Researcher: The target is thiamine-phosphate pyrophosphorylase from Alphaproteobacteria.

Target sequence: MKLDPFYLIVDNADWVERLVPLGIKLIQLRMKNKNIEIINHHIKRAKNICDKFGAQLVINDYWKIAIDEKCDFIHLGQEDLCNADIPAIRKNGIKFGLSTHDEHELDISMSVSPEYIALGPIYPTILKK

Starting minibinder sequence: MEFYVDDEEIDKLIKELKEIFKEGDDEEFAQKLAKFRNQMKVDKRYVIDFESDKDGLKITITSEKLDQ

Co-folded model of the target and the binder:
């Protein structure tokens, strides 16, 4: 299996820096309601530590920053999927997972061949139904 | 592998993490969480989502079987 089965979602790079050295292999940084400059700094910090320890970082929503910082994995909701430049994301070698809430969104998500699809509530989203 | 076993282990982990968070020991929190990951069975997927705010810690843990 390519993704570690223990998928941790945290809201700041401090947690990434604490957890990744202890053996966490898959971690999503999901920041909401913050200044974009602050988010960019947290993404840089998280990427640095994940690169050092070989952990998979997943950036929530901010695919433009992921491109700029050379991250290789993002997570998108349906609104972000509709607004994202999927060709540019793929051209930069970025893999992505998607959130869905119903069969229509599932069909749309299947059409773009994501690494994974999550069903159910926005948080956490790899689960059921 | 049965979901009710998941629920009990998850409930224990959540309770322990909330207690550690209240004490303000972020290092113990991280160590407890990493220890759970290191000891878990590989036949399940876990998604662990936590955020902190002024009123405390919100944590959600869900699991599913990988091959079934």
């Amino acid at each position: 299996m390519k993704l570690d089965p223990f998928y941790l979602i945290v809201d700041n790079a401090d947690w990434v820096e604490r957890l990744v050295p202890l053996g966490i292999k898959l971690i999503q940084l999901r920041m909401k309601n913050k200044n974009i400059e602050i988010i960019n700094h947290h993404i840089k910090r998280a990427k640095n530590i994940c690169d050092k320890f070989g952990a998979q970082l997943v950036i929530n929503d901010y695919w433009k920053i992921a491109i700029d910082e050379k991250c290789d994995f993002i997570h998108l909701g349906q609104e972000d999927l509709c607004n994202a430049d999927i060709p540019a994301i793929r051209k930069n070698g970025i893999k992505f997972g998607l959130s869905t809430h119903d069969e229509h969104e599932l069909d749309i998500s299947m059409s773009v061949s994501p690494e994974y699809i999550a069903l159910g509530p926005i948080y956490p989203t790899i689960l059921k139904k | 592998m049965e979901f009710y076993v998941d629920d009990e282990e998850i409930d224990k982990l959540i309770k322990e993490l909330k207690e550690i968070f209240k004490e303000g020991d972020d290092e113990e929190f991280a160590q407890k969480l990493a220890k759970f990951r290191n000891q878990m069975k590989v036949d399940k997927r876990y998604v662990i989502d936590f955020e902190s705010d002024k009123d405390g810690l919100k944590i959600t843990i869900t699991s599913e079987k990988l091959d079934q």

Modeller: Every structure and outcome here reflects a computed view of the interface, not a laboratory measurement.

Researcher: Does the candidate with R45→Y, in the binder's first strand, bind more tightly or more loosely than the starting design?

Modeller: Neither; it is predicted to bind about as well. Arginine rests against target P5, and tyrosine extends that contact to target L3 and D4. The binder shifts, making new contacts with target P5, I9 and the L119 backbone, while its Y46 leaves target F6. The extra contacts bring no clear benefit, so the starting design remains our template.

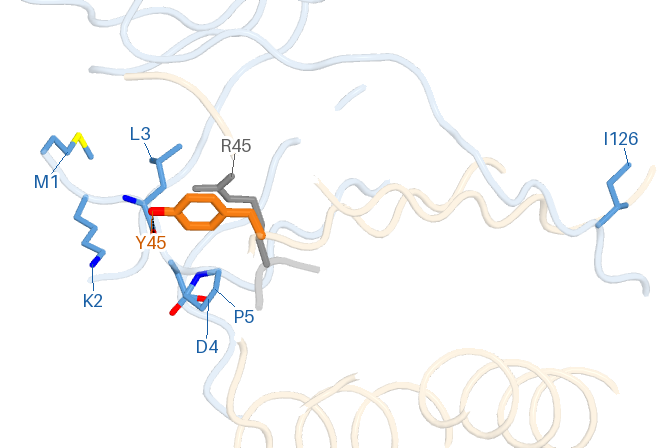
Binder replacement R45→Y, with the old side chain in gray, the new one in orange, and target residues including L3, D4 and P5 in blue. These views use one predicted model apiece and draw its polar contacts as dashes; the text goes by what most predictions agree on, which may be fewer bonds.

Researcher: Give a verdict on A34→I, in the binder's second helix: tighter, looser or the same?

Modeller: Tighter, by prediction. Alanine reaches only target L22, whereas isoleucine meets both L22 and I24. The binder repositions, and its R37 gives up contact with target I24. The larger, branched side chain probably fills this hydrophobic patch more completely. A34→I joins the template.

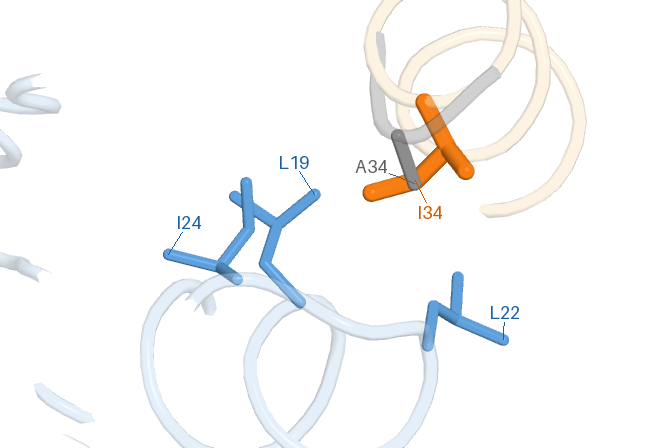
Binder replacement A34→I beside target L19, L22 and I24.

Researcher: Does the binder bind better with Y46→F in its first strand?

Modeller: No, the prediction is worse. Both residues form backbone hydrogen bonds with target P5 and Y7, but phenylalanine lacks tyrosine's side-chain contact with target F6. Binder V42, T60 and T62 gain contacts with target P5, P124 and I122, respectively, without making up the difference. Removing the hydroxyl may change how the ring sits. We keep Y46.

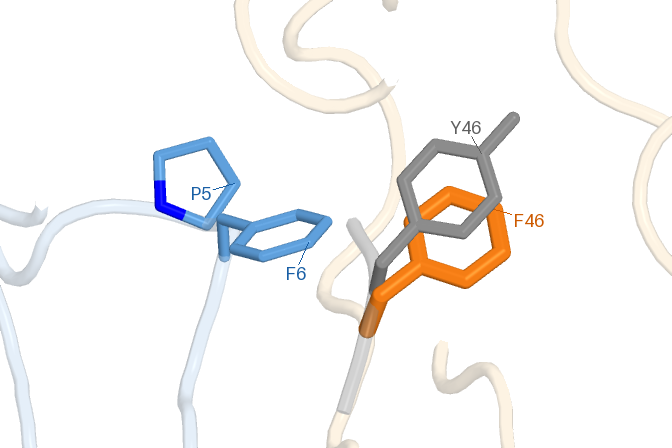
Binder replacement Y46→F with target P5 and F6.

Researcher: Is binding tighter or looser than the template's with Q31→S, in the binder's second helix?

Modeller: Neither; computed binding is much the same. Glutamine only grazes target L22, and the shorter serine has no lasting contact with the target. The binder shifts and loses the salt bridge from its E27 to target R18, which suggests that neither the glutamine nor that bridge is essential. The template stays as it is.

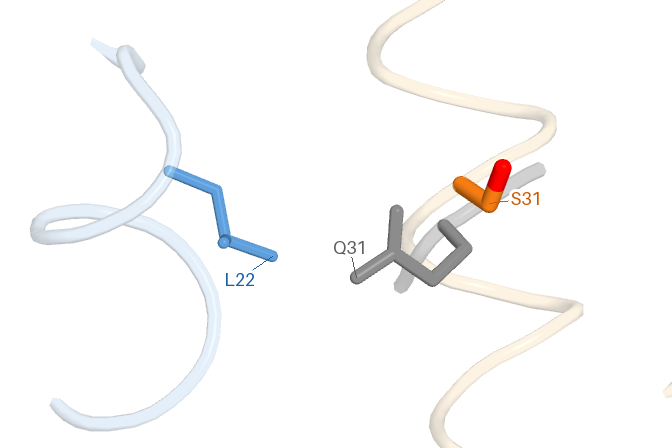
Binder replacement Q31→S near target L22.

Researcher: What is the verdict on V47→I, in the binder's first strand?

Modeller: About the same, as modelled. Valine lies against target I9, while isoleucine, although larger, only brushes target Y7 and I9. The pose adjusts, and binder R45 picks up target I126. An extra carbon seems to offer little here, so V47 stays.

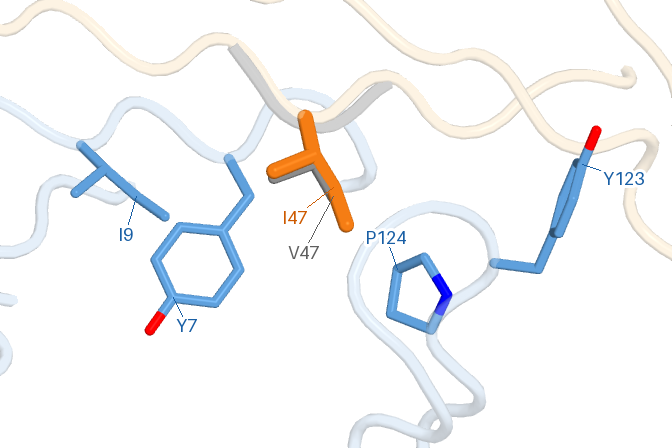
Binder replacement V47→I among target Y7, I9, Y123 and P124.

Researcher: Does F36→Y, in the binder's second helix, improve binding?

Modeller: No, predicted binding is far worse. Either ring sits against target F6, and the candidate even adds a salt bridge between binder D26 and target K129, so the contacts do not explain the drop. One possibility is that the hydroxyl enters a nonpolar space, where it gives up water without finding a hydrogen-bond partner. We retain F36.

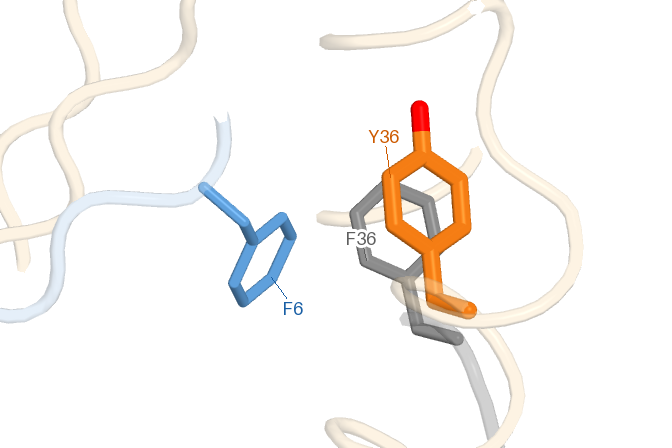
Binder replacement F36→Y next to target F6.

Researcher: Back at binder position 34, does I34→Y bind more tightly or more loosely?

Modeller: Far more loosely, according to the prediction. Isoleucine nestles against target L22 and I24, but with tyrosine the binder cannot be placed reliably, so there are no new contacts to interpret. Taken with alanine, this suggests a space that accepts a medium aliphatic side chain but not a bulky ring with a polar tip. I34 stays.

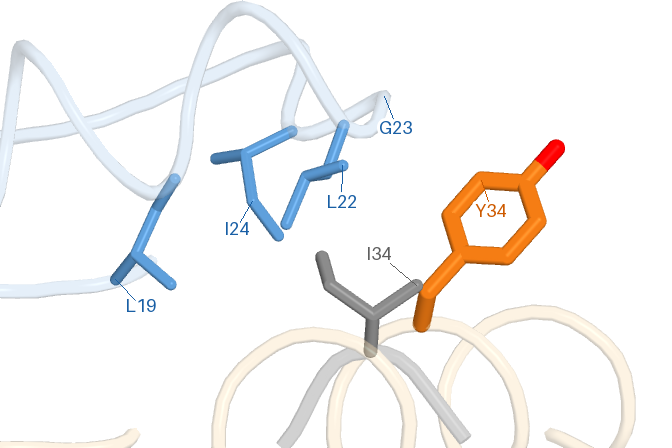
Binder replacement I34→Y with target L19, L22, G23 and I24.

Researcher: Tighter, looser or the same for I48→Y, in the binder's first strand?

Modeller: Much looser, as computed. Like isoleucine, tyrosine touches target F6 and L8 and makes backbone hydrogen bonds with target Y7 and I9. However, the binder moves: its M40 leaves target P5, its F50 leaves target W15, and its E27 loses the salt bridge to target R18. Making room for the ring probably disturbs the surrounding fit. The template keeps I48.

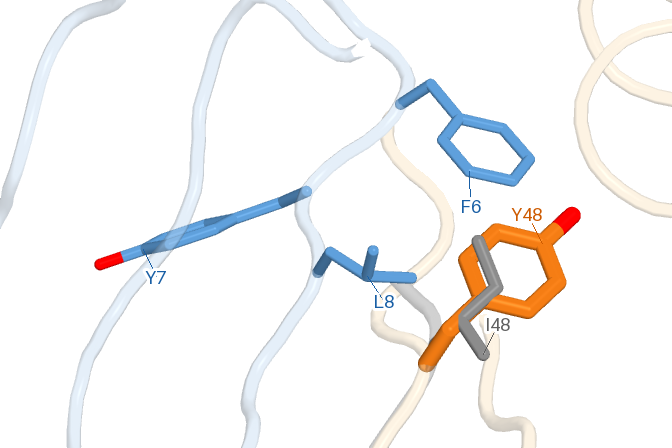
Binder replacement I48→Y alongside target F6, Y7 and L8.

Researcher: Is binding better with M40→W, in the loop after the binder's second helix?

Modeller: No, it is expected to be much worse. Methionine touches both target P5 and F6, whereas tryptophan keeps only P5. A salt bridge from binder D26 to target K129 appears, and the one from binder E27 to target R18 disappears. A flexible chain may follow this surface in a way that a broad, rigid ring cannot. M40 remains.

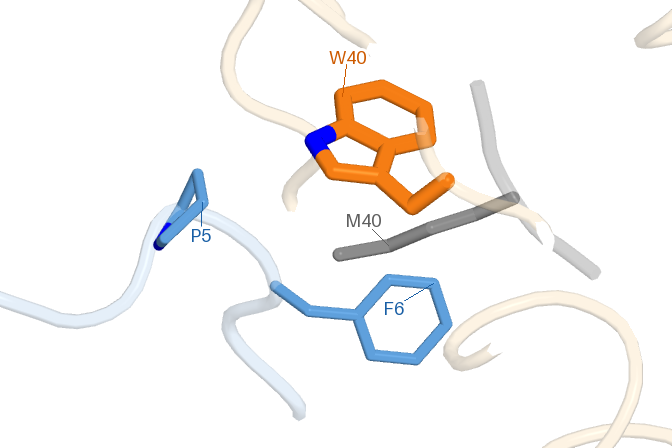
Binder replacement M40→W beside target P5 and F6.

Researcher: Does the candidate with F29→T, in the binder's second helix, hold the target more tightly or more loosely?

Modeller: More loosely, in the prediction. Both side chains contact target W15, and no other contact changes. Threonine is small and partly polar, so it probably covers the tryptophan less well than an aromatic ring does. We keep F29.

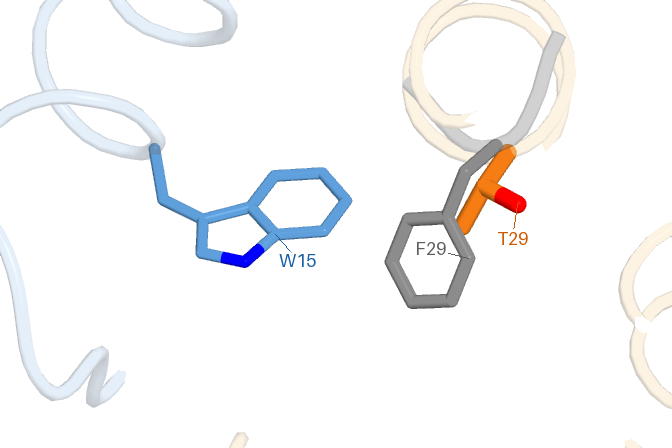
Binder replacement F29→T next to target W15.

Researcher: Your verdict on F50→M, in the binder's first strand?

Modeller: Tighter, as modelled. Phenylalanine contacts target L8, V10 and W15. Methionine keeps W15 and the backbone hydrogen bond with target I9, while binder T60 gains contact with target P124. The local contacts alone do not explain the improvement, though a flexible side chain may let the strand settle more comfortably. F50→M is carried forward with A34→I.

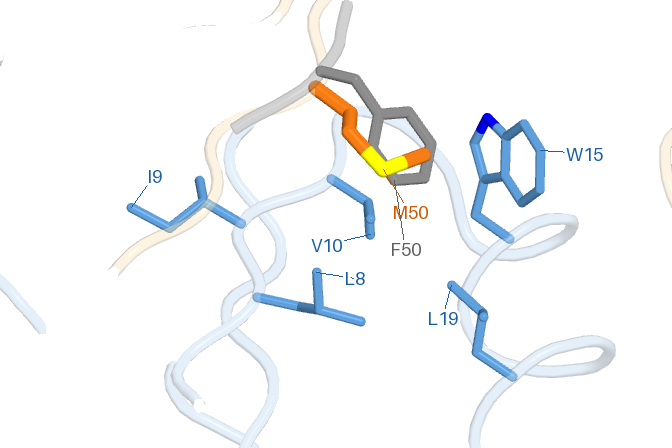
Binder replacement F50→M among target L8, I9, V10, W15 and L19.

Researcher: Does the binder do better with K44→Y, early in its first strand?

Modeller: Yes, it is predicted to bind better. Lysine and tyrosine both merely skim target P5, so the effect looks indirect. As the pose changes, binder F21 moves from target L127 to W15, and binder L33 meets target L8 and L19. Binder I14 and K18 let go of target T125 and L127. Fuller packing on the hydrophobic surface around target W15 may outweigh those losses. K44→Y enters the template.

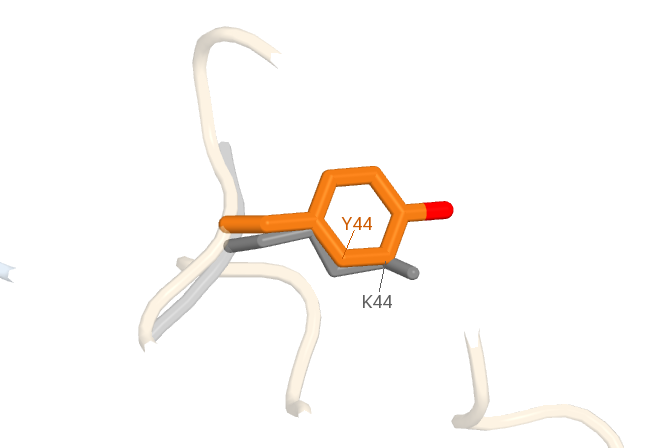
Binder replacement K44→Y, with no target residue near enough to be drawn.

Researcher: With R37→K, in the binder's second helix, is binding tighter or looser than in this template?

Modeller: Neither; the prediction is about level. Arginine forms a salt bridge with target D4 and leans on target F6. Lysine lacks that bridge, but keeps F6 and adds target I24, while binder R45 gains a hydrogen bond to the backbone of target P124. These changes may offset one another. R37 stays.

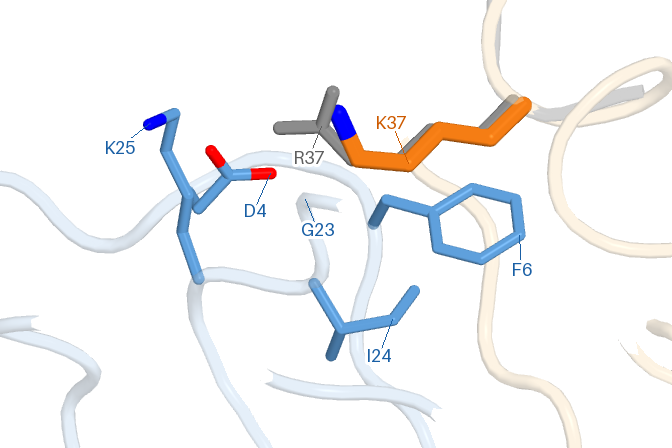
Binder replacement R37→K with target residues including D4, F6 and I24.

Researcher: Give a verdict on E64→Q, in the binder's second strand.

Modeller: About the same predicted binding. Glutamate makes only glancing contact with target T125 and I126, and glutamine with target P124. The charge seems to matter little at this edge of the interface, and the template is unchanged.

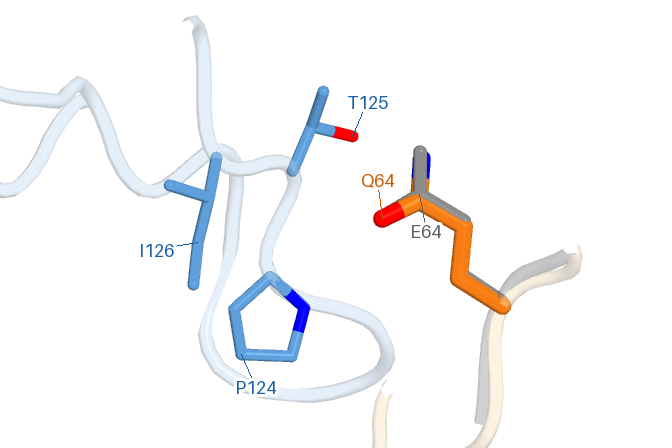
Binder replacement E64→Q near target P124, T125 and I126.

Researcher: Does the binder bind better with R37→I?

Modeller: No, far worse, as computed. Isoleucine still touches target F6 but cannot form the salt bridge with target D4. Binder F36 also loses target F6, binder M40 loses target P5, and binder D26 trades contact with target W15 for a salt bridge to R18. Since lysine is tolerated without the D4 bridge, the likelier cause is the loss of a long, flexible, positively charged side chain. We retain R37.

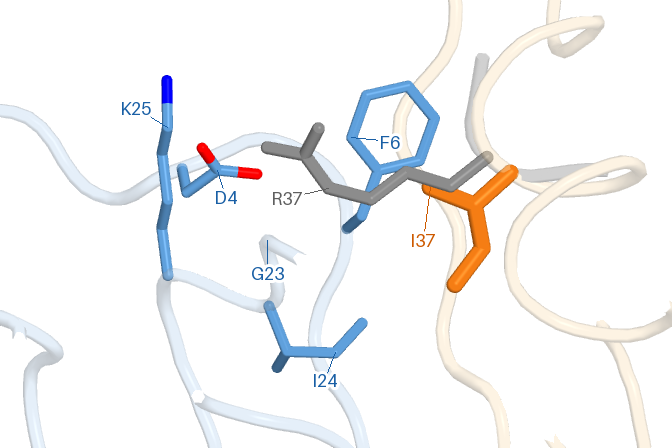
Binder replacement R37→I with target residues including D4, F6 and I24.

Researcher: And does R37→N make the binder hold more tightly or more loosely?

Modeller: Much more loosely, by prediction. Asparagine keeps the contact with target F6 but has no bridge to target D4. The binder shifts, its F21 and D26 leave target W15, and its L33 leaves target L8. A salt bridge from binder D26 to target R18 and contact between binder V47 and target I9 do not compensate. Shorter neutral residues fare poorly here whether polar or hydrophobic, which points to reach, charge or both. R37 is kept.

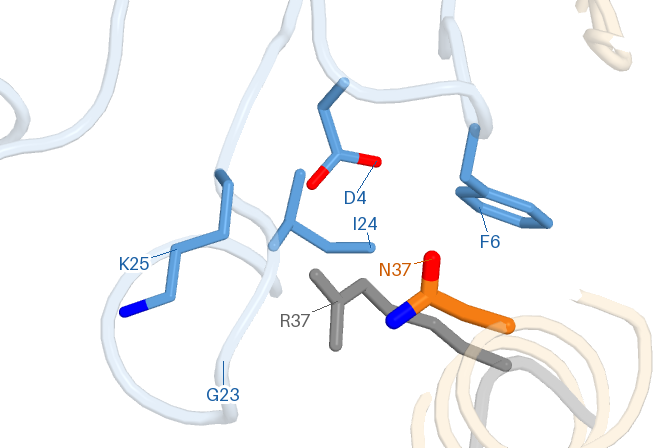
Binder replacement R37→N with target residues including D4, F6 and I24.

Researcher: Which design is best overall?

Modeller: The template carrying A34→I + K44→Y + F50→M. It is predicted to bind far better than the starting design, and its interface is modelled with confidence.

Final sequence: MEFYVDDEEIDKLIKELKEIFKEGDDEEFAQKLIKFRNQMKVDYRYVIDMESDKDGLKITITSEKLDQ

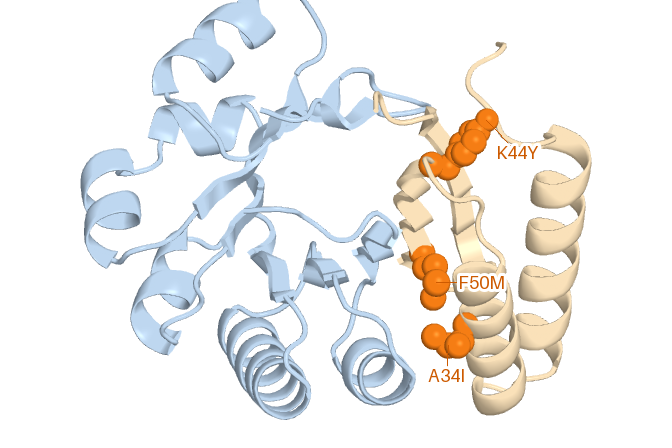
The whole final complex, with the target in pale blue, the binder in pale orange, and side chains that differ from the start as orange spheres.

Researcher: What does this target want from a binder?

Modeller: The predictions favor a strand that pairs with the target's backbone, beside a helix that covers its hydrophobic surface. Along the strand, binder Y46, I48, M50 and S52 make backbone hydrogen bonds to target P5, Y7, I9 and D11, while the binder's acidic D49 and E51 pair with target R30. Side chains matter even when the backbone bonds survive: tyrosine is preferred to phenylalanine at binder position 46, isoleucine to tyrosine at 48, and methionine to phenylalanine at 50. Tyrosine is also favored over lysine at 44, apparently through its effect on the pose.

From the helices, the favored design sets aromatic F21 and F29 against target W15, L33 against target L8 and L19, and the medium-sized, branched I34 against target L22 and I24. Around target F6, the predictions prefer phenylalanine at binder position 36, flexible methionine at 40, and a long, positive arginine or lysine at 37.

They argue against tyrosine at binder positions 34, 36 and 48, tryptophan at 40, threonine at 29, and isoleucine or asparagine at 37. The replacements at binder positions 31, 45, 47 and 64 leave predicted binding about where it is.